Side-chain changes in a minibinder against a putative Runella restriction endonuclease

The target is a putative restriction endonuclease domain-containing protein from Runella, possibly a single domain of it. Its site comprises a helix bearing acidic and nonpolar side chains, a serine-rich stretch before that helix, and a nearby strand. All structures and binding effects described here come from computation, not from experiment.

Target sequence: MVPAISSSFTSEEYLAFERASQQRHEFIYNTLIEMAGATLEHNRIVKNLFLLVGNYLRSSKSEVLGSDMRVFNPQNGSYFYPDIVISDGEAQTIENDNLTNPILVIEVASPSTAVFDKTDKFIAYRSIETLKEYVLVSTELPQMEVFRKNDKGDWSVETVHGLDKMALFQSVGVSVLLKDVFEKVF

Starting binder, 67 residues: NLERYTLVDGIVVDVPVAATPEALFRAFAQVLEELRRAGASDAALEQARRIFLRRFARDAGDDSYDQ

A model of the two together, with the target as the first chain:
């Protein structure tokens, strides 16, 4: 599903193209990637996570934002539309439409995107200075993979599997029960 | 239909009048590659970039590049 358009485009050129487009495209390591529509189960998981995380962070300065919020990594020139992103304190943007200070990104993976989300996309996210956690939520089993940056800048993964298990998003101090995340899915 | 532009080094660039943003982006990539292969000057490359930037901005309703 990844379009094979790759060249030495500037951020200005991608944004000019993207703002003219009716479809959304991620721009990851100079490769344009058209975003696909989401399934019902994907939508249910995203909605559940919005409710759970949003309720916890109601009084926080950190903002919980959806897939309409483009995220920019100035280190590698990549642009993303994560399913959910939480800012590190108040949201900081370029031109009001490119978030630059994500602390936590949550991606709900489909079978067709799971490998890319775990590999190339995660690598493209990792150099964002403020980013502390990257979460992959499966649509095929009741599982989350929580990638977490330590104080040395090294990344590790915790796999949380089972509806009766709690996942902790340490960067924002939020705990979620997987049964609630996967409500009406599993 | 095409809009024809002659760059500072005499190289001709054709831009589709009616195309989706994706088709324009592919055309842009092709033009940049052709210019590099032809040894086009930095000035000609910059002109080509401005031509496509103006078109994308105009298609998005942004007049900031109309100079």
């Amino acid at each position: 599903m990844v379009p094979a358009i790759s060249s030495s485009f500037t951020s200005e050129e991608y944004l000019a193209f993207e703002r003219a487009s009716q479809q959304r495209h991620e721009f990851i390591y100079n490769t344009l990637i058209e975003m696909a529509g989401a399934t019902l189960e994907h939508n249910r998981i995203v909605k559940n996570l919005f409710l759970l995380v949003g309720n916890y962070l109601r009084s926080s300065k950190s903002e919980v934002l959806g897939s309409d919020m483009r995220v920019f990594n100035p280190q590698n020139g990549s642009y993303f539309y994560p399913d959910i992103v939480i800012s590190d304190g108040e949201a900081q943007t370029i031109e009001n439409d490119n978030l630059t200070n994500p602390i936590l990104v949550i991606e709900v993976a489909s079978p067709s995107t799971a490998v890319f989300d775990k590999t190339d996309k995660f690598i493209a996210y990792r150099s964002i200075e403020t980013l502390k956690e990257y979460v992959l939520v499966s649509t095929e089993l009741p599982q989350m993979e929580v990638f977490r940056k330590n104080d040395k800048g090294d990344w590790s993964v915790e796999t949380v599997h089972g509806l009766d298990k709690m996942a902790l998003f340490q960067s924002v101090g939020v705990s979620v029960l997987l049964k609630d995340v996967f409500e009406k899915v599993f | 239909n095409l809009e024809r532009y002659t760059l500072v080094d005499g190289i001709v660039v054709d831009v589709p009048v009616a195309a989706t943003p994706e088709a324009l982006f592919r055309a842009f990539a092709q033009v940049l590659e052709e210019l590099r292969r032809a040894g086009a000057s930095d000035a000609a490359l910059e002109q080509a970039r401005r031509i496509f930037l103006r078109r994308f901005a105009r298609d998005a309703g942004d007049d900031s590049y109309d100079q």

The binder's first helix lies against target Phe9 and Phe17, and its second runs along target Glu12, Glu13, Ala16 and Ala20. Each variant is made from and compared with the reference, the best design so far, which is initially the starting binder.

The first variant has alanine in place of Pro21 and leucine in place of Phe25, and is predicted to bind worse than the reference. Pro21 rests on target Phe17, Ala20 and Ser21, and Phe25 on target Phe9, Phe17 and Leu32. Trimming both may leave this surface poorly covered, but the variant cannot be placed reliably and neither change can be blamed alone.

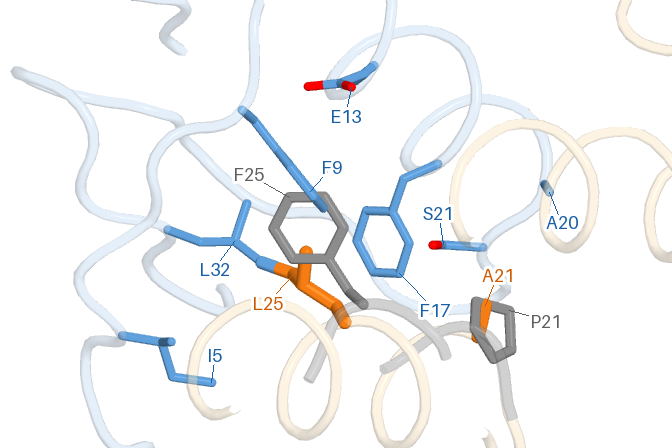
Alanine in place of Pro21 and leucine in place of Phe25, with old side chains gray, new ones orange, and target residues, including Phe9, Phe17 and Ala20, blue. Here and below, any dashes link polar atoms that lie close in one sampled model; the discussion ignores those that don't recur across predictions.

Incorporating lysine in place of Arg36 is expected to leave affinity about the same. Both positively charged side chains only graze target Ser8, so the exchange probably matters little to the interface. Arg36 stays.

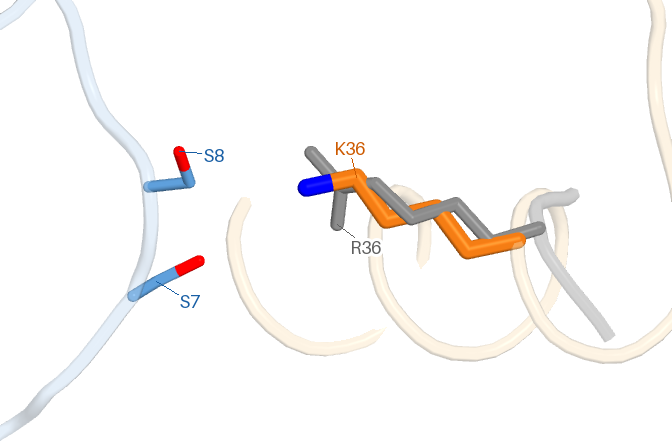
Lysine in place of Arg36, with target Ser7 and Ser8.

With tyrosine in place of Phe25 and lysine in place of Phe28, the binder is predicted to grip more loosely. Both original rings touch target Phe9, and Phe28 also meets target Glu13. The new contacts are uncertain, but a hydroxyl and a charge may be costly to bury here.

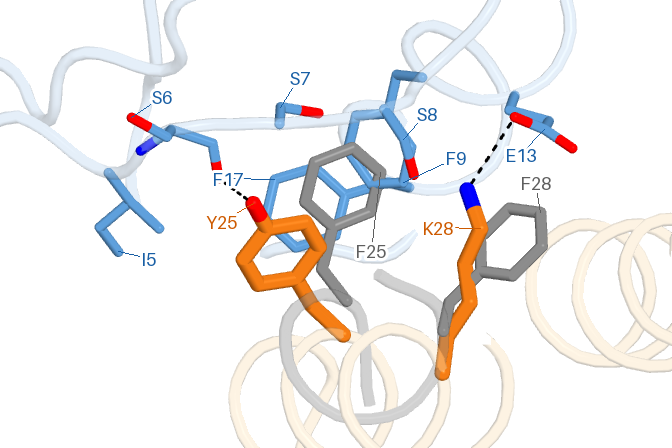
Tyrosine in place of Phe25 and lysine in place of Phe28, with target Phe9, Glu13 and Phe17.

The variant with phenylalanine in place of Arg49 and arginine in place of Tyr65 binds worse, according to the prediction. It gives up the salt bridge from Arg49 to target Glu13 and the ring that lies against target Glu12. Either loss could be responsible.

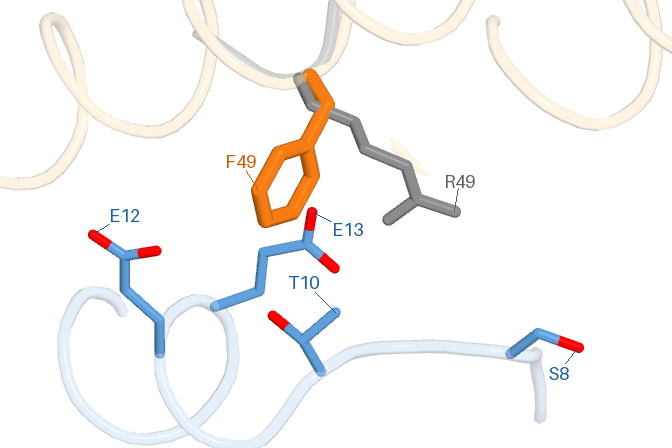
Phenylalanine in place of Arg49, overlaid on the earlier design's pose, with target Glu12 and Glu13.

Incorporating asparagine in place of Arg49 alone reduces predicted affinity. No dependable complex emerges, but a short, neutral amide cannot reproduce the charge pairing with target Glu13.

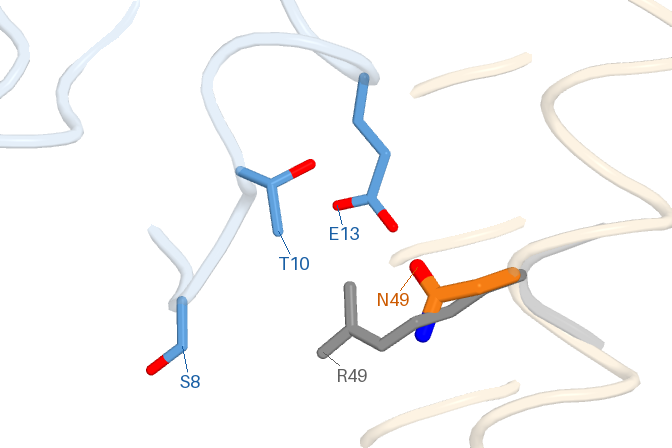
Asparagine in place of Arg49, overlaid on the earlier design's pose, with target Ser8, Thr10 and Glu13.

Once leucine stands in place of Arg49, the binder is expected to hold the target more loosely. Arginine both lies against target Glu13 and pairs with its charge, and a purely nonpolar side chain is apparently no substitute.

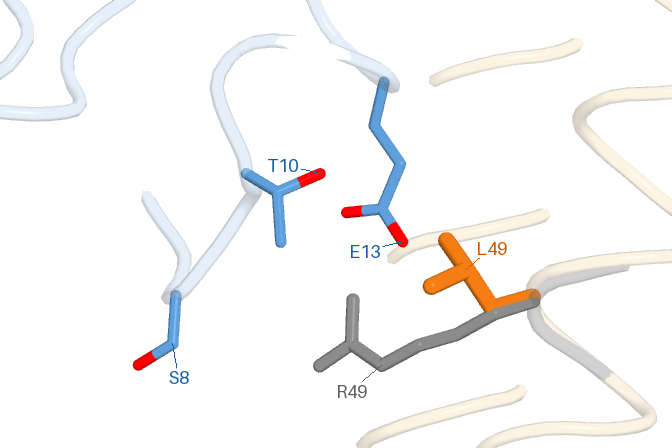
Leucine in place of Arg49, overlaid on the earlier design's pose, with target Ser8, Thr10 and Glu13.

The variant with asparagine in place of Leu53 is predicted to bind less well. Leu53 sits against target Glu12 and Glu13, whose side chains have nonpolar stems beneath their charged tips. An amide probably covers those stems poorly, although its position is unresolved.

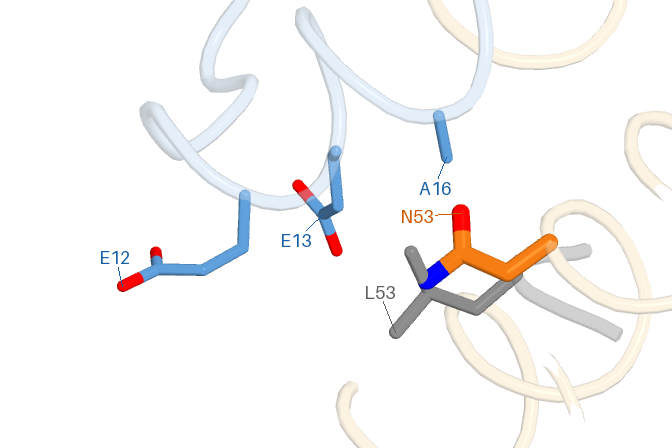
Asparagine in place of Leu53, with target Glu12, Glu13 and Ala16.

Introducing histidine in place of both Arg49 and Arg50 lowers computed affinity. Histidine is shorter and mostly uncharged, so it is unlikely to sustain the bridge from position 49 to target Glu13. Arg50 has no consistent target contact, though its replacement may also contribute.

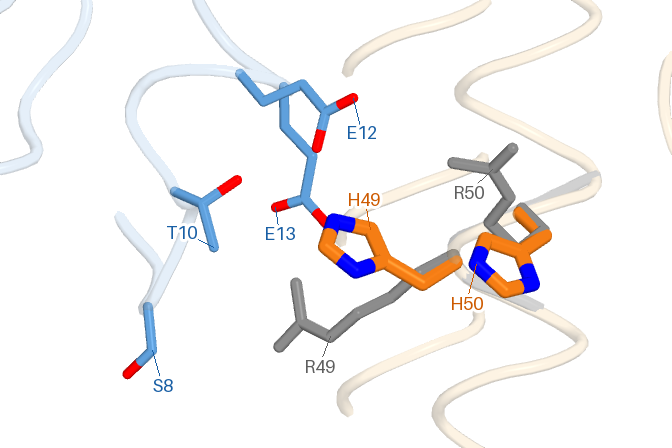
Histidine in place of Arg49 and Arg50, overlaid on the earlier design's pose, with target Glu12 and Glu13.

With tyrosine in place of Glu22, the modelled grip loosens. Glu22 touches target Phe17 and His25. A bulky ring may fit poorly there, but without a reliable placement the contacts do not explain the result.

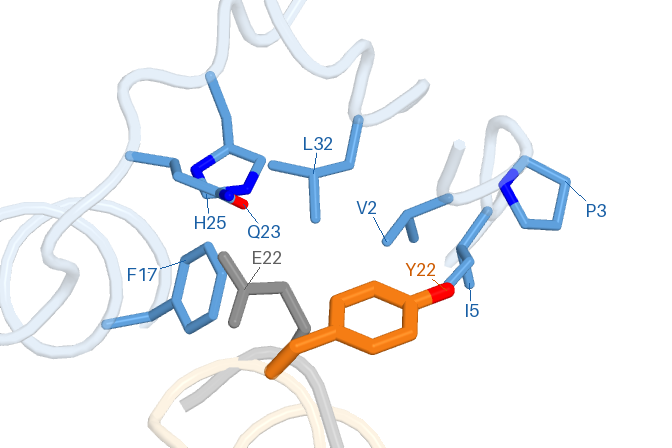
Tyrosine in place of Glu22, with target Phe17, Gln23 and His25.

The variant with asparagine in place of Phe28 binds worse in the prediction. Phe28 spans target Phe9 and Glu13, and a small polar side chain presumably cannot replace that broad aromatic contact.

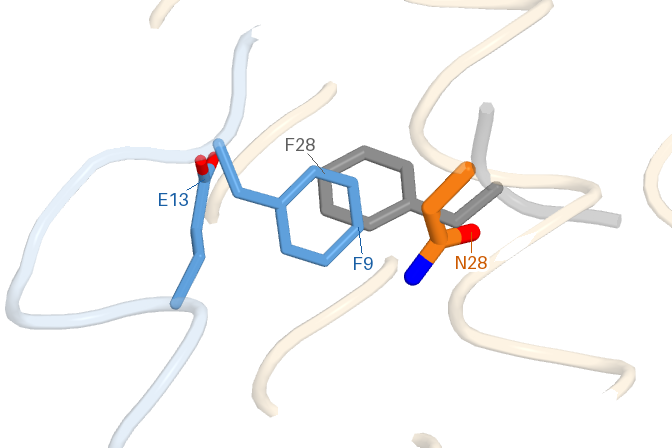
Asparagine in place of Phe28, with target Phe9 and Glu13.

Incorporating arginine in place of both Phe28 and Leu53 is expected to reduce affinity. Positive charges might seem suited to target Glu12 and Glu13, yet no convincing bound arrangement results. They probably fail to repay the loss of nonpolar contact with these glutamates and target Phe9.

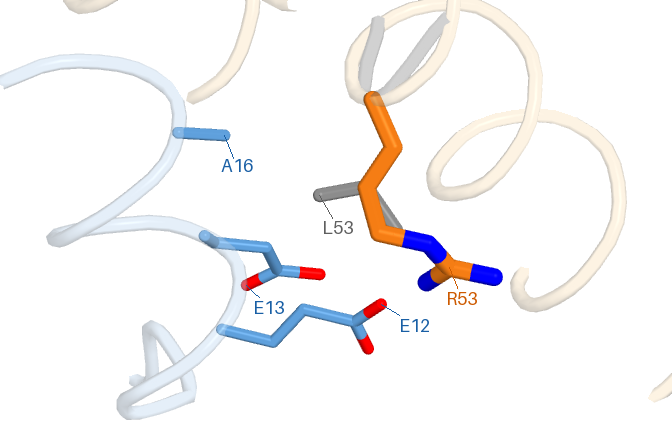
Arginine in place of Leu53, overlaid on the earlier design's pose, with target Glu12, Glu13 and Ala16.

Once it has asparagine in place of Glu22 and arginine in place of Tyr65, the binder is predicted to hold less tightly. The original residues meet opposite ends of the site, Glu22 at target Phe17 and His25, and Tyr65 at target Glu12. The new contacts are unknown, and the two effects cannot be separated.

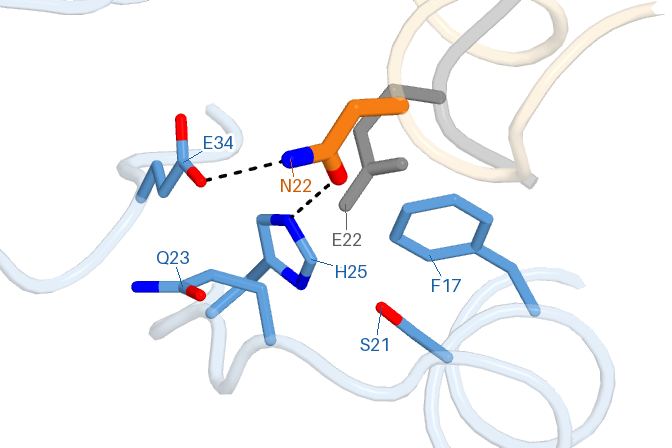
Asparagine in place of Glu22, with target Phe17, Ser21 and His25.

The variant with arginine in place of Ala29 is computed to bind worse. The alanine methyl group sits directly against target Phe9, which suggests too little room for a long, charged side chain.

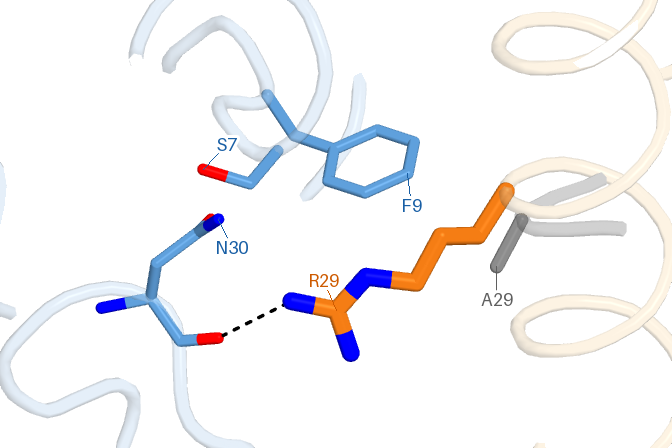
Arginine in place of Ala29, with target Ser7, Phe9 and Asn30.

Introducing methionine in place of Arg49 and isoleucine in place of Phe56 lowers predicted affinity. Methionine cannot form a salt bridge with target Glu13, and isoleucine may not cover target Ala16 and Phe17 as the ring does. The complex is too uncertain to show which matters more, and the starting binder remains the reference.

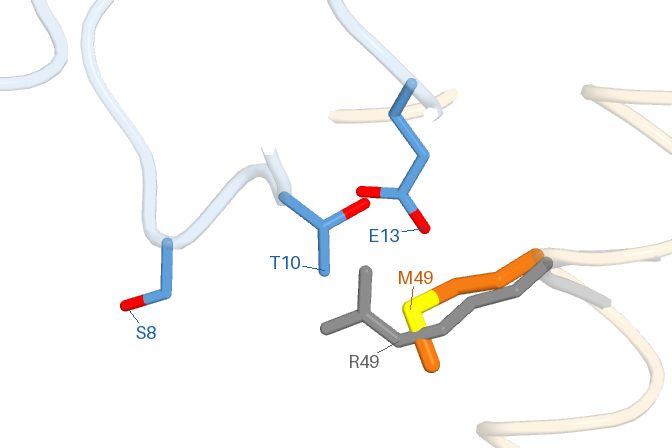
Methionine in place of Arg49, overlaid on the earlier design's pose, with target Ser8, Thr10 and Glu13.

With leucine in place of Phe25 and asparagine in place of Ala29, the binder is predicted to grip far more tightly. Leu25 keeps the contacts with target Phe9, Phe17 and Leu32 and adds target Ile5. Where alanine touches target Phe9, Asn29 instead lies against target Ser7, hydrogen bonding to it and to the backbone of target Ser6. Elsewhere, binder Phe56 gains contact with target Phe9, while binder Glu22 loses its contact with target Phe17.

The compact amide plausibly anchors the serine-rich stretch while leucine fills the nonpolar patch beside it. Leu25 also occurs in the first variant, which fares worse, so its value may depend on the accompanying change, and neither change is tested alone. Both are carried forward in the new reference.

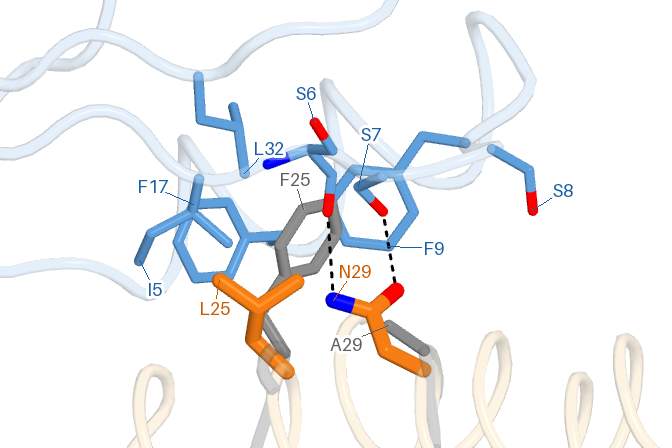
Leucine in place of Phe25 and asparagine in place of Ala29, with target Ile5, Ser6, Ser7, Phe9 and Phe17.

The variant with leucine in place of Ala60 binds far worse than this reference, according to the prediction. In the reference, Ala60 fits against target Arg19 and Ala20, whereas the variant has no trustworthy placement. The helices probably approach too closely here to admit leucine, and alanine is retained.

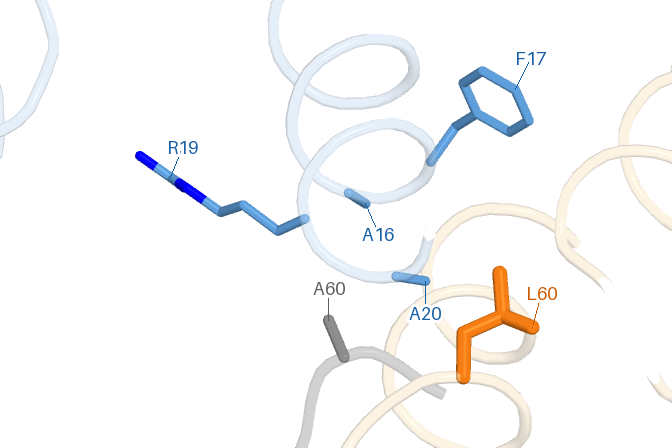
Leucine in place of Ala60, overlaid on the earlier design's pose, with target Ala16, Arg19 and Ala20.

Incorporating leucine in place of Asp59 is expected to boost affinity. Both residues merely brush target Ala20, so the contacts do not explain the gain. Leucine favors helices more than aspartate does and may steady the segment carrying binder Phe56 and Ala60. This variant becomes the reference.

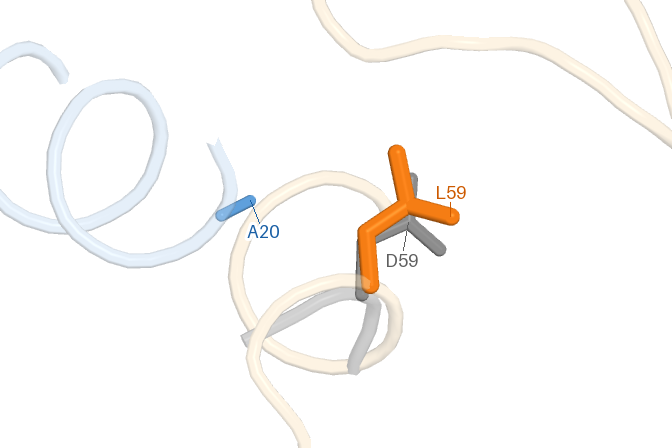
Leucine in place of Asp59, with target Ala20.

The best design overall carries Leu25, Asn29 and Leu59. Its interface is modelled with confidence, and it is predicted to bind far better than the starting binder.

Final sequence: NLERYTLVDGIVVDVPVAATPEALLRAFNQVLEELRRAGASDAALEQARRIFLRRFARLAGDDSYDQ

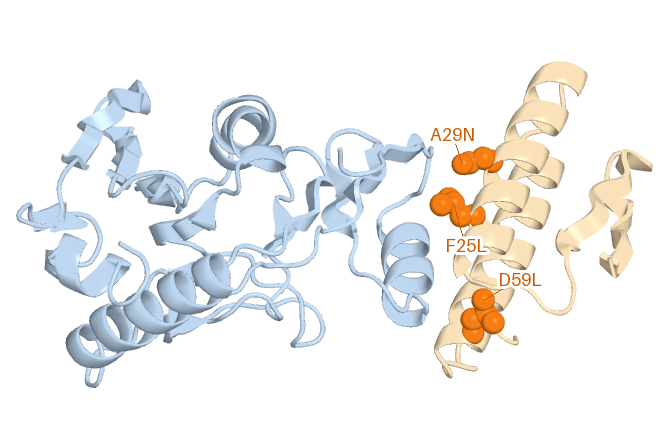
The whole final complex, with the target pale blue, the binder pale orange, and side chains that differ from the start as orange spheres.

Against this target, the predictions favor a nonpolar center bordered by specific polar contacts. Binder Pro21, Leu25, Phe28 and Phe56 cover the surface around target Phe9 and Phe17, and binder Leu53 rests on target Glu12 and Glu13. Binder Asn29, favored together with Leu25, hydrogen bonds to target Ser6 and Ser7. Arginine is preferred at binder position 49, where in the final design it forms a salt bridge with target Glu13 and hydrogen bonds to the side chain and backbone of target Ser8. Binder Tyr65 adds a hydrogen bond to target Glu12. Near target Ala20, the predictions favor a small alanine at binder position 60 and leucine over aspartate at 59. They disfavor asparagine at binder positions 28 and 53, arginine at 29, tyrosine at 22, every tested variant lacking Arg49, and especially the bulk of leucine at 60.